# Mutational trials on a nanobody against a Flavobacteriales Hsp90 activator homologue

The starting design was a 115-residue nanobody (VHH) modelled against the Activator of Hsp90 ATPase homologue 1/2-like C-terminal domain-containing protein from Flavobacteriales. All structures and outcomes described here were computed, and none was measured in an experiment.

Target sequence: MHEIVLVQQRVNAPAEKVWKAITDKAQMKEWYFDIPDFDLEVHHEFNFYESGEERKFHHHGEILEIIPNEKLKHTWSYPEFSKEKSIVKWKLQENEGGTLVTLTHKGLENFDHLGKDFQKGNFIQGWNEIIGKSLKNFVEN

Starting design: QLQLVESGGGLVQAGGSMRLSCAASRNIVNFEVGWHRQAPGKQRELVAKIRGTETDYADSVKGRFTISRDNTKNTVYLQMNSLKVEDTAVYYCAAVLPGMMLLYWGQGTQVTVSS

The two are predicted to dock like this:
Amino acid sequence: MHEIVLVQQRVNAPAEKVWKAITDKAQMKEWYFDIPDFDLEVHHEFNFYESGEERKFHHHGEILEIIPNEKLKHTWSYPEFSKEKSIVKWKLQENEGGTLVTLTHKGLENFDHLGKDFQKGNFIQGWNEIIGKSLKNFVEN
Amino acid sequence: QLQLVESGGGLVQAGGSMRLSCAASRNIVNFEVGWHRQAPGKQRELVAKIRGTETDYADSVKGRFTISRDNTKNTVYLQMNSLKVEDTAVYYCAAVLPGMMLLYWGQGTQVTVSS
Repeated sequence: MHEIVLVQQRVNAPAEKVWKAITDKAQMKEWYFDIPDFDLEVHHEFNFYESGEERKFHHHGEILEIIPNEKLKHTWSYPEFSKEKSIVKWKLQENEGGTLVTLTHKGLENFDHLGKDFQKGNFIQGWNEIIGKSLKNFVEN
Repeated sequence: QLQLVESGGGLVQAGGSMRLSCAASRNIVNFEVGWHRQAPGKQRELVAKIRGTETDYADSVKGRFTISRDNTKNTVYLQMNSLKVEDTAVYYCAAVLPGMMLLYWGQGTQVTVSS
């Protein structure tokens, strides 16, 4: 049994602004990933690759739950390497004009057979980079 | 976002040595870091990479180039010895966070080897 990745970051922006940043594909392209087939609809599947031009690592997601301005839950998987899936949940809690962003990533142990590149520490660091730097900068400036 | 700044490039005579530095704006211990180069009219190619203590080199530079890292300075080095005219290129530092595959590139530094 593996621990859950949990990353929290307060940002000085209202929840609606943060929500658009994590659900609008044009905005996501500026700070997150380029996901040209993203659409905010339960069961919609989307695909993306690492930043840069190599397009070597196919990521896949399926939207599982949407509560506007509050919650986005989706799968996270690598279909060219494994049929296994993990689950990412974004939660936004607005308080006093700012927003606490909480991300959980569960089921990473399902990728243990893919080796140390998929160790939990890389995802902790990755989500802290994405949320603590990229998202925060995007929504606050 | 993670920033990578290359330095140390310039003009060197064939047979000479040069050391490139790639300074990261923050901790890159978990990153795989590589040096790539692009000669005029050529495609960018991997030269060397380091992951933890593991290193890997292109055949064309084995025995002449050494990649190393200093985690206390968030810096990766490329020591280039016995330089040849064909080593002339813009050298780029790249860092990738495995798993999530977050990839970052520097702006490049020119290395020119004259005969």

Numbering runs sequentially along each chain and follows no antibody scheme. Every mutation was in the binder.

The nanobody engaged the target mainly through CDR3. Its Met100 lay among target Trp76, Phe123, Gly126, Trp127 and Ile130, while the loop's backbone hydrogen-bonded to target Ser51, His59, Tyr78 and Asp117. CDR1 met the target helix bearing Gln125 and Glu129, and Arg51 in CDR2 formed a salt bridge with target Asp117. This design was the first baseline, the running best on which each trial was built.

## Trial 1: M100N

Asparagine replaced Met100, which occupied the target's hydrophobic pocket around Trp76, Phe123 and Trp127. Predicted binding was greatly reduced, and the nanobody could no longer be placed reliably. A short, polar amide probably filled the pocket poorly and was costly to remove from water.

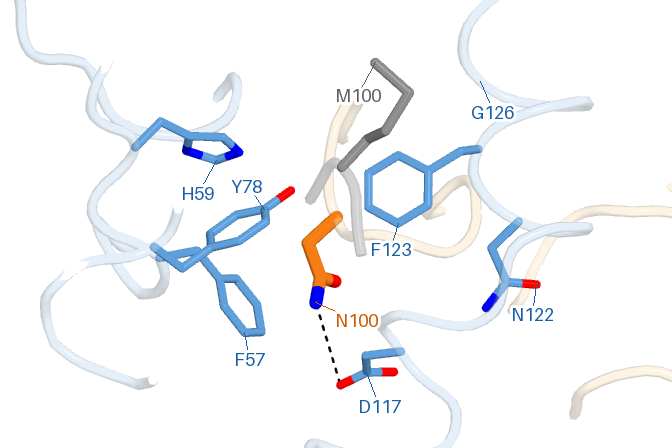
M100N near target His59, Tyr78 and Phe123, with the old side chain in gray, the new one in orange and target residues in blue. Here and below, any dashes link polar atoms that lie close in one sampled model; the text goes by what most predictions agree on, which may be fewer bonds.

## Trial 2: R26K, L102Q and L103I

Arg26 had formed a salt bridge with target Glu129, Leu102 had touched target Phe33, Gly126 and Ile130, and Leu103 had rested against target Ser51. Changing them to lysine, glutamine and isoleucine was computed to be strongly unfavorable. No dependable binding geometry emerged, and the loss could not be assigned to any one mutation.

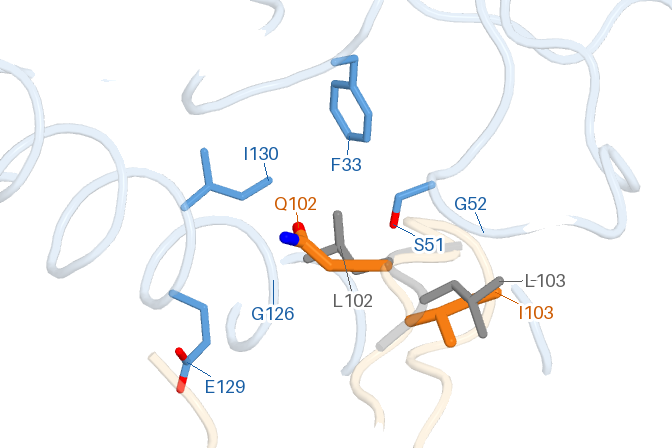
L102Q and L103I with target Phe33, Ser51 and Ile130.

## Trial 3: L97Y, G99R and M101I

Three CDR3 residues changed together. Leu97 had contacted target Asn122 and Gln125, the Gly99 backbone had hydrogen-bonded to target Tyr78 and Asp117, and Met101 had lain against target Phe57 and His59. The combination was predicted to be severely damaging and left the docking uncertain. Added bulk at 97 and 99 may have crowded the loop, although branching at 101 could also have contributed.

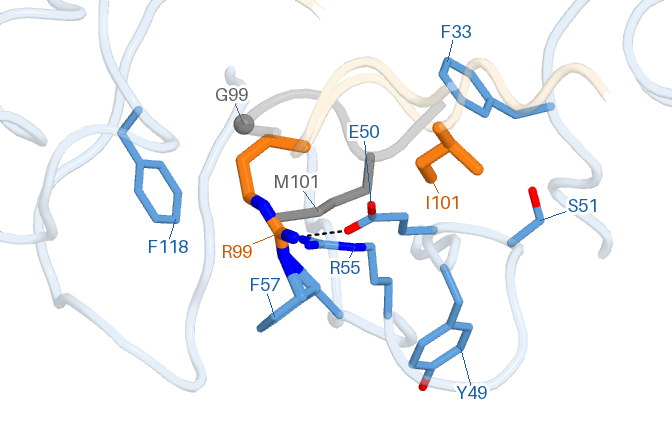
G99R and M101I with target Phe33, Phe57 and Phe118.

## Trial 4: F31S, E54D and L97F

Serine replaced Phe31 in CDR1 and aspartate replaced Glu54 in CDR2, residues that had only grazed target Gln125 and Lys116, respectively. Leu97, against target Asn122 and Gln125, became phenylalanine. Predicted binding was reduced. Position 97 was a plausible cause, being the most engaged of the three, but the modelled complex was too uncertain to show this.

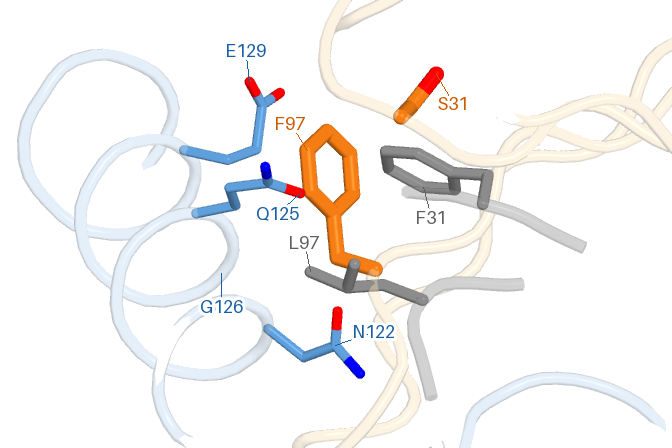
L97F and F31S with target Asn122, Gln125 and Glu129.

## Trial 5: R26K, L97Y and M100E

This trial altered Arg26, the partner of target Glu129, along with Leu97 beside target Asn122 and Gln125, and Met100 in the pocket. The result was computed to be highly unfavorable, with no trustworthy placement. Burying a carboxylate among aromatic rings was a likely penalty, though its effect was not isolated.

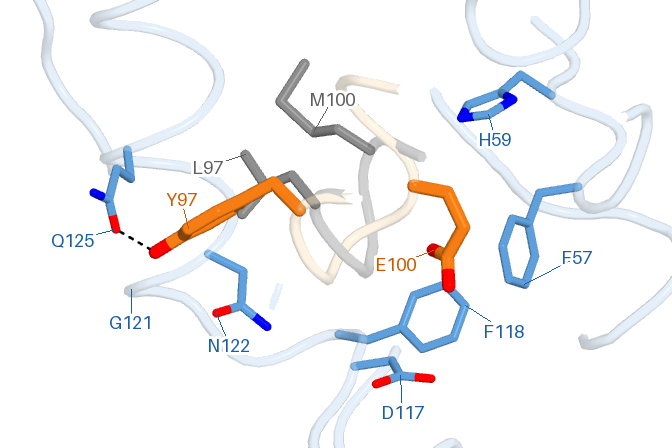
M100E and L97Y with target His59, Asp117, Asn122 and Gln125.

## Trial 6: L97S

Leu97 alone became serine, shortening the side chain that met target Asn122 and Gln125. The mutation was predicted to be damaging, and the nanobody's position became uncertain. Serine probably offered too little nonpolar surface to support the loop against the target helix.

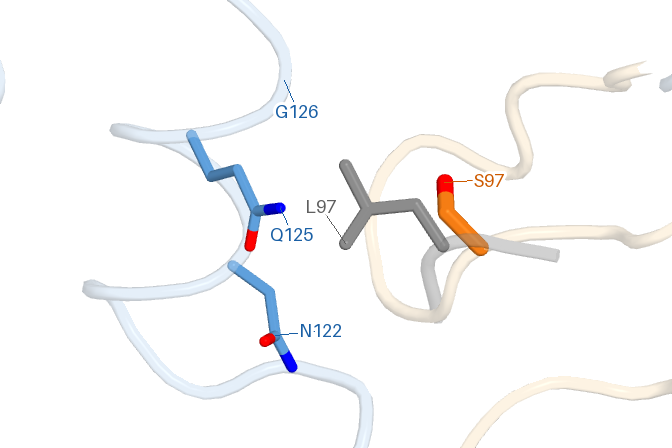
L97S beside target Asn122, Gln125 and Gly126.

## Trial 7: G99D

Aspartate replaced Gly99, whose backbone bonded to target Tyr78 and Asp117. Predicted binding was reduced, and no reliable contacts could be assigned. Such a close backbone approach probably left little room for a side chain, and an acidic one may also have been repelled by target Asp117.

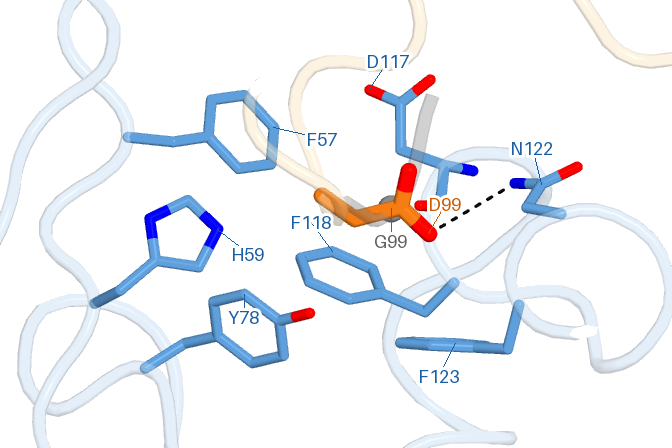
G99D with target Tyr78, Asp117 and Phe118.

## Trial 8: N30H, P98R and L103Y

Asn30 in CDR1 had hydrogen-bonded to target Gln125, Pro98 had touched target Asp117, and Leu103 had met target Ser51. With histidine, arginine and tyrosine in their places, predicted binding was improved, and this variant became the baseline.

The nanobody shifted on the target. His30 lay against target Glu129, and Arg98 formed salt bridges with target Glu53 and Asp117. Tyr103 spread over target Ser51, Gly52, Glu53 and Phe57, hydrogen-bonding to target Glu53 and, through its backbone, to target Glu50.

Elsewhere, binder Gln1 and Phe31 gained contact with target Glu30 and Glu129, respectively, and Arg26 traded its packing against target Glu129 for a hydrogen bond to target Ser134. Binder Asn27 lost its bond to target Gln125, and Arg51 its salt bridge. A positive charge between acidic loops and a broader aromatic surface plausibly outweighed these losses, but no mutation could be credited individually.

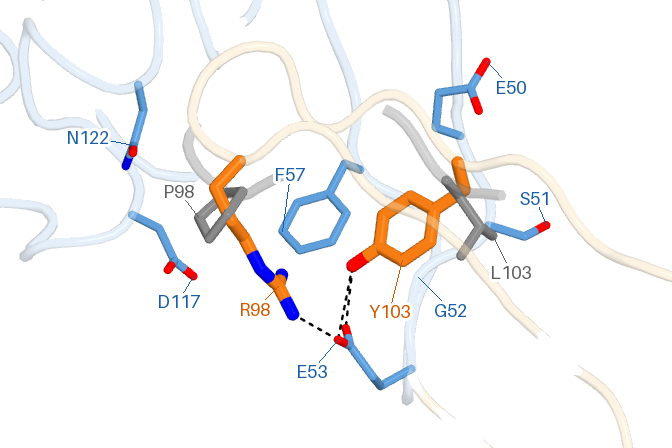
L103Y and P98R with target Glu50, Glu53, Phe57 and Asp117.

## Trial 9: L102K

Lysine replaced Leu102, which in the new baseline touched target Phe33 and Ile130. The mutation was predicted to be advantageous and was carried forward. Lys102 kept the contact with target Phe33, hydrogen-bonded to the backbone of target Tyr32 and formed a salt bridge with target Glu50. The site appeared to suit a long side chain whose carbon stem could rest on the ring while its tip reached polar partners.

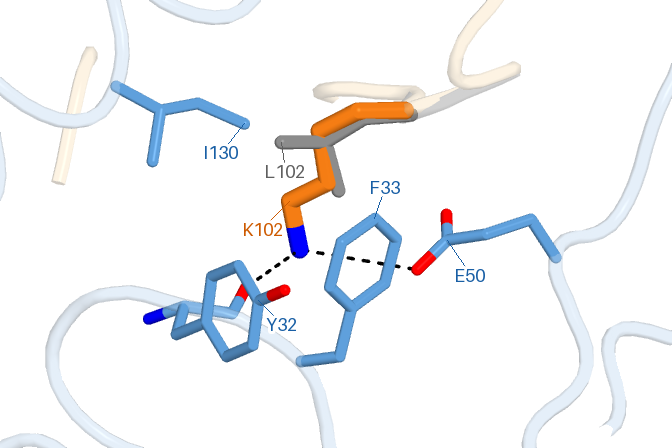
L102K with target Tyr32, Phe33, Glu50 and Ile130.

## Trial 10: R26W, L97Y and G99H

Aromatic residues went into three positions. Arg26 had paired with target Glu129 and touched target Lys133, Leu97 by now lay against target Gly126, Glu129 and Ile130, and Gly99 still made its backbone bonds. Predicted binding was sharply reduced, with no well-defined complex. Crowding in CDR3 and removal of the CDR1 salt bridge were both possible causes.

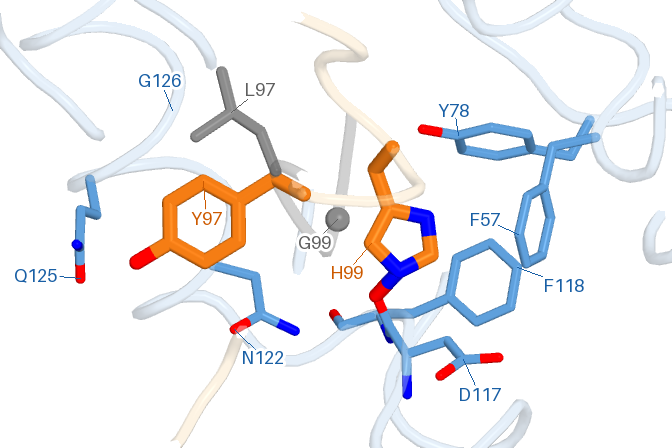
G99H and L97Y with target Tyr78, Asp117 and Gly126.

## Trial 11: K102D

Lys102, which engaged target Tyr32, Phe33 and Glu50, became aspartate. This was computed to be strongly unfavorable. Asp102 still touched target Phe33 and hydrogen-bonded to target Ser51, but lysine's polar interactions were gone. Binder Gln1 and His36 also lost contact with target Glu30 and Glu53, respectively. Aspartate's short reach may have mattered alongside its charge, since it held a carboxylate close to the loop with little carbon stem to cover the target's ring.

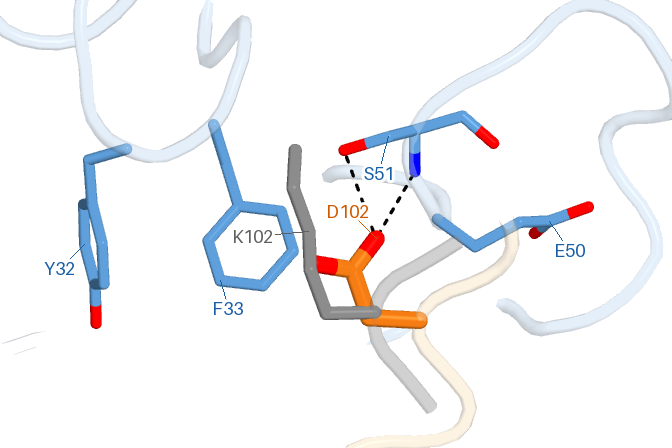
K102D with target Phe33, Glu50 and Ser51.

## Trial 12: M100Y

Tyrosine replaced Met100, whose pocket contacts now included target Phe33. The mutation was predicted to be severely damaging, and no credible docked arrangement remained. Although the pocket was lined with aromatic residues, it probably could not accommodate a rigid ring tipped with a hydroxyl.

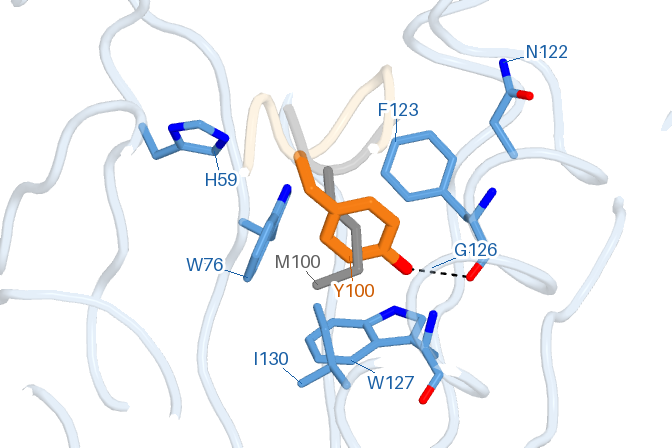
M100Y with target Trp76, Phe123 and Trp127.

## Trial 13: M100L

Met100, in the same pocket and backbone-bonded to target His59, became leucine. Predicted binding was improved, and the mutation joined the baseline. Leu100 retained that bond and the contacts with target Trp76, Phe123, Gly126 and Trp127, but no longer reached target Phe33 or Ile130. The contacts alone did not explain the gain. Leucine may have fitted the pocket's core while giving up less flexibility than methionine.

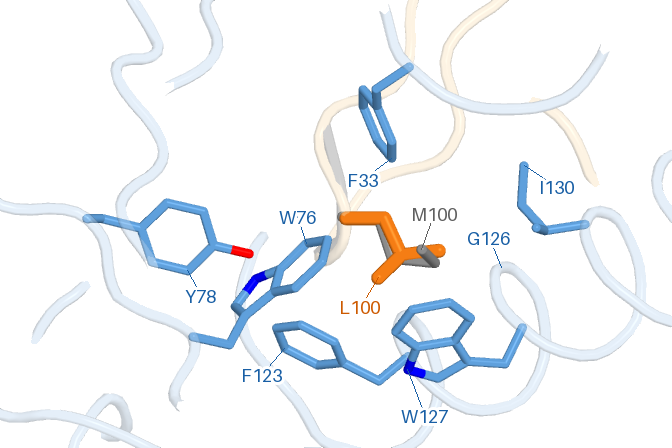
M100L with target Trp76, Phe123, Gly126 and Trp127.

## Trial 14: G99Y

Gly99, still hydrogen-bonded to target Tyr78 and Asp117, became tyrosine. The change was computed to be highly unfavorable. Tyr99 lay against target Asp117, Asn122 and Phe123, but the backbone bonds disappeared. Binder Arg51 regained its salt bridge to target Asp117, while Arg98 lost contact with target Asn122 and framework Trp105 lost its bond to target Ser51. The ring probably pushed the loop's backbone away from its partners.

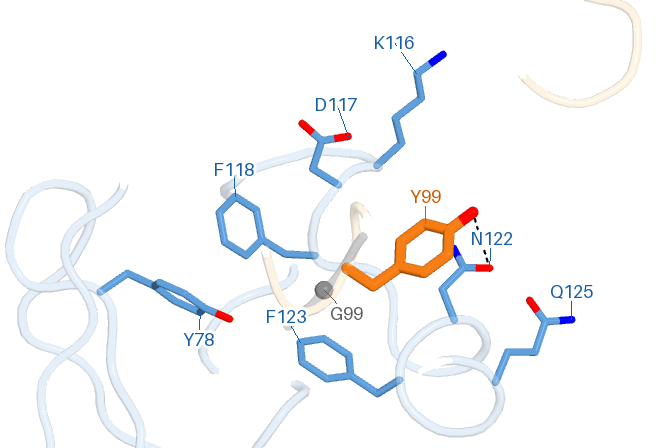
G99Y with target Tyr78, Asp117, Asn122 and Phe123.

## Trial 15: E54T

Threonine replaced Glu54, which made only glancing contact with target Lys116. Predicted binding was essentially unchanged, and the baseline was kept. Thr54 had no persistent partner, suggesting that this edge of CDR2 contributed little.

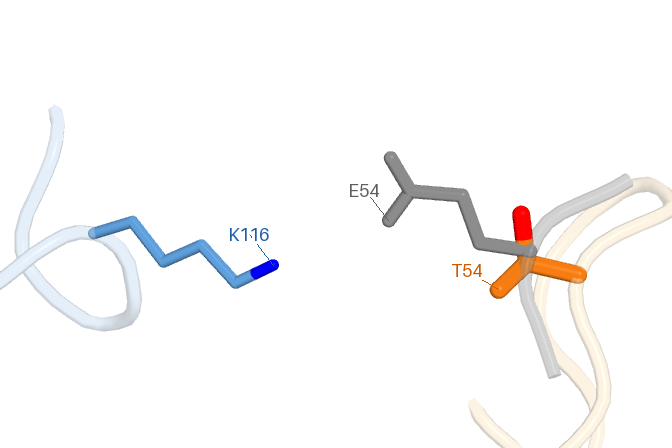
E54T with target Lys116.

## Trial 16: R51S, R98I and K102E

Three basic binder residues were replaced. Arg51 had hydrogen-bonded to target Asn122 and Gln125, Arg98 had paired with target Asp117, and Lys102 had paired with target Glu50. The combination was predicted to be tolerated, with no clear gain, and was not carried forward.

Binder Ser51 made no lasting contact, while Ile98 still rested against target Asp117 and Asn122. Glu102 touched target Phe33 and hydrogen-bonded to target Ser51. Binder Gln1 lost its packing against target Glu30, and Tyr103 its backbone bond to target Glu50. The contacts did not explain why these losses cost so little. Glutamate's extra length may have served better than aspartate at 102, or the other mutations may have compensated.

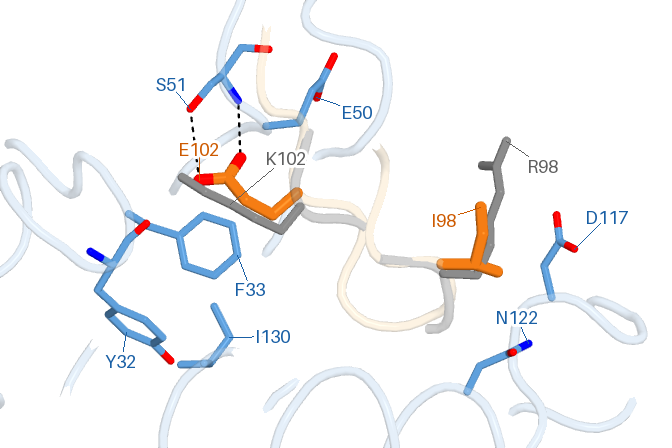
K102E and R98I with target Phe33, Glu50, Ser51 and Asp117.

## Trial 17: L97G, G99F and K102W

Leu97 against the target helix became glycine, Gly99 beside target Tyr78 and Asp117 became phenylalanine, and Lys102 by target Phe33 and Glu50 became tryptophan. Predicted binding was greatly reduced, and the nanobody's orientation was unresolved. The ring at 99 probably acted as tyrosine had, though the other mutations may have added to the loss.

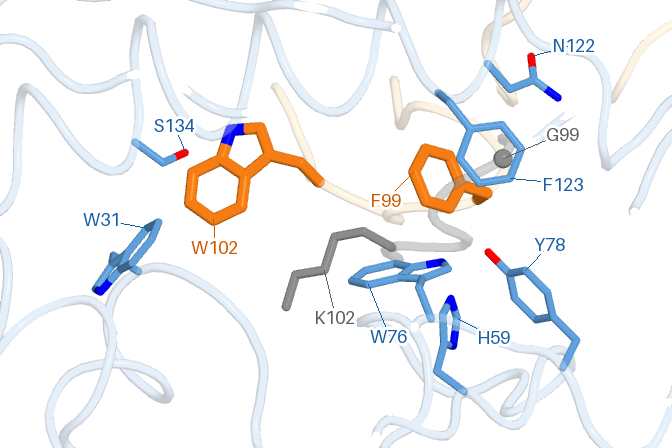
G99F and K102W with target Trp31, Tyr78 and Phe123.

## Trial 18: L97R, R98Y and G99W

Three consecutive residues changed: Leu97 against target Gly126, Glu129 and Ile130, Arg98 against target Asp117 and Asn122, and the backbone-bonded Gly99. Together they were predicted to be severely damaging, leaving no interpretable interface. Tryptophan at the tight glycine position was a likely contributor, but it was not tested alone.

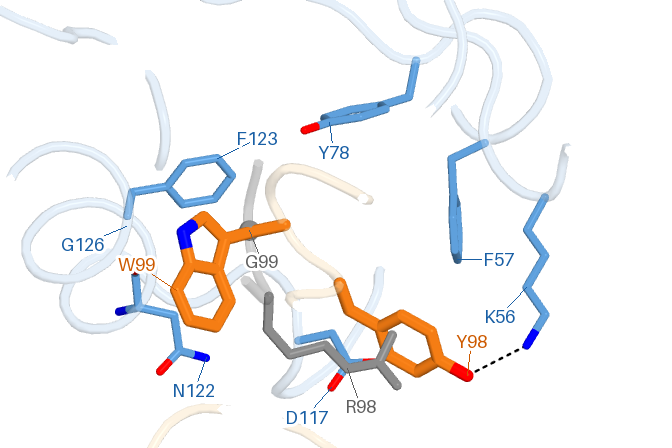
G99W and R98Y with target Tyr78, Asp117 and Asn122.

## The final design: N30H, P98R, M100L, L102K and L103Y

The best design overall came from trial 13 and included the mutations from trials 8 and 9. Its predicted binding was greatly improved over the start, and its interface was modelled with confidence.

Final design: QLQLVESGGGLVQAGGSMRLSCAASRNIVHFEVGWHRQAPGKQRELVAKIRGTETDYADSVKGRFTISRDNTKNTVYLQMNSLKVEDTAVYYCAAVLRGLMKYYWGQGTQVTVSS

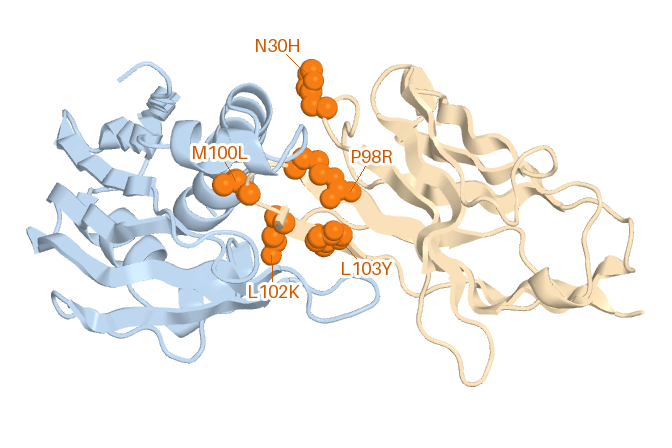
The final complex, with the target in pale blue, the binder in pale orange and side chains that differ from the start as orange spheres.

## What the predictions favored

CDR3 carried the interface. At its center, the predictions favored glycine at 99, with its backbone bonded to target Tyr78 and Asp117, followed by a medium-sized hydrophobic residue at 100 in the target's Trp76, Phe123 and Trp127 pocket. Leucine was preferred there over methionine. Leucine also suited position 97 against the target helix. Met101 contacted target Phe57 and Phe118 but was never varied alone.

Around this core, the predictions favored longer side chains with polar ends. Lysine at 102 covered target Phe33 and reached target Tyr32 and Glu50. Arg98 near target Asp117 and Tyr103 over target Phe57 were favorable as a group with His30. Positive charge was not strictly required, since a variant lacking Arg51, Arg98 and Lys102 was computed to bind about as well. Outside CDR3, Arg26 kept its salt bridge to target Glu129, though its value was not isolated, and position 54 appeared to matter little.

The changes to avoid, according to the predictions, were adding a side chain at 99, placing a polar or bulky aromatic residue at 100, shrinking 97 to a small polar residue, and putting aspartate at 102.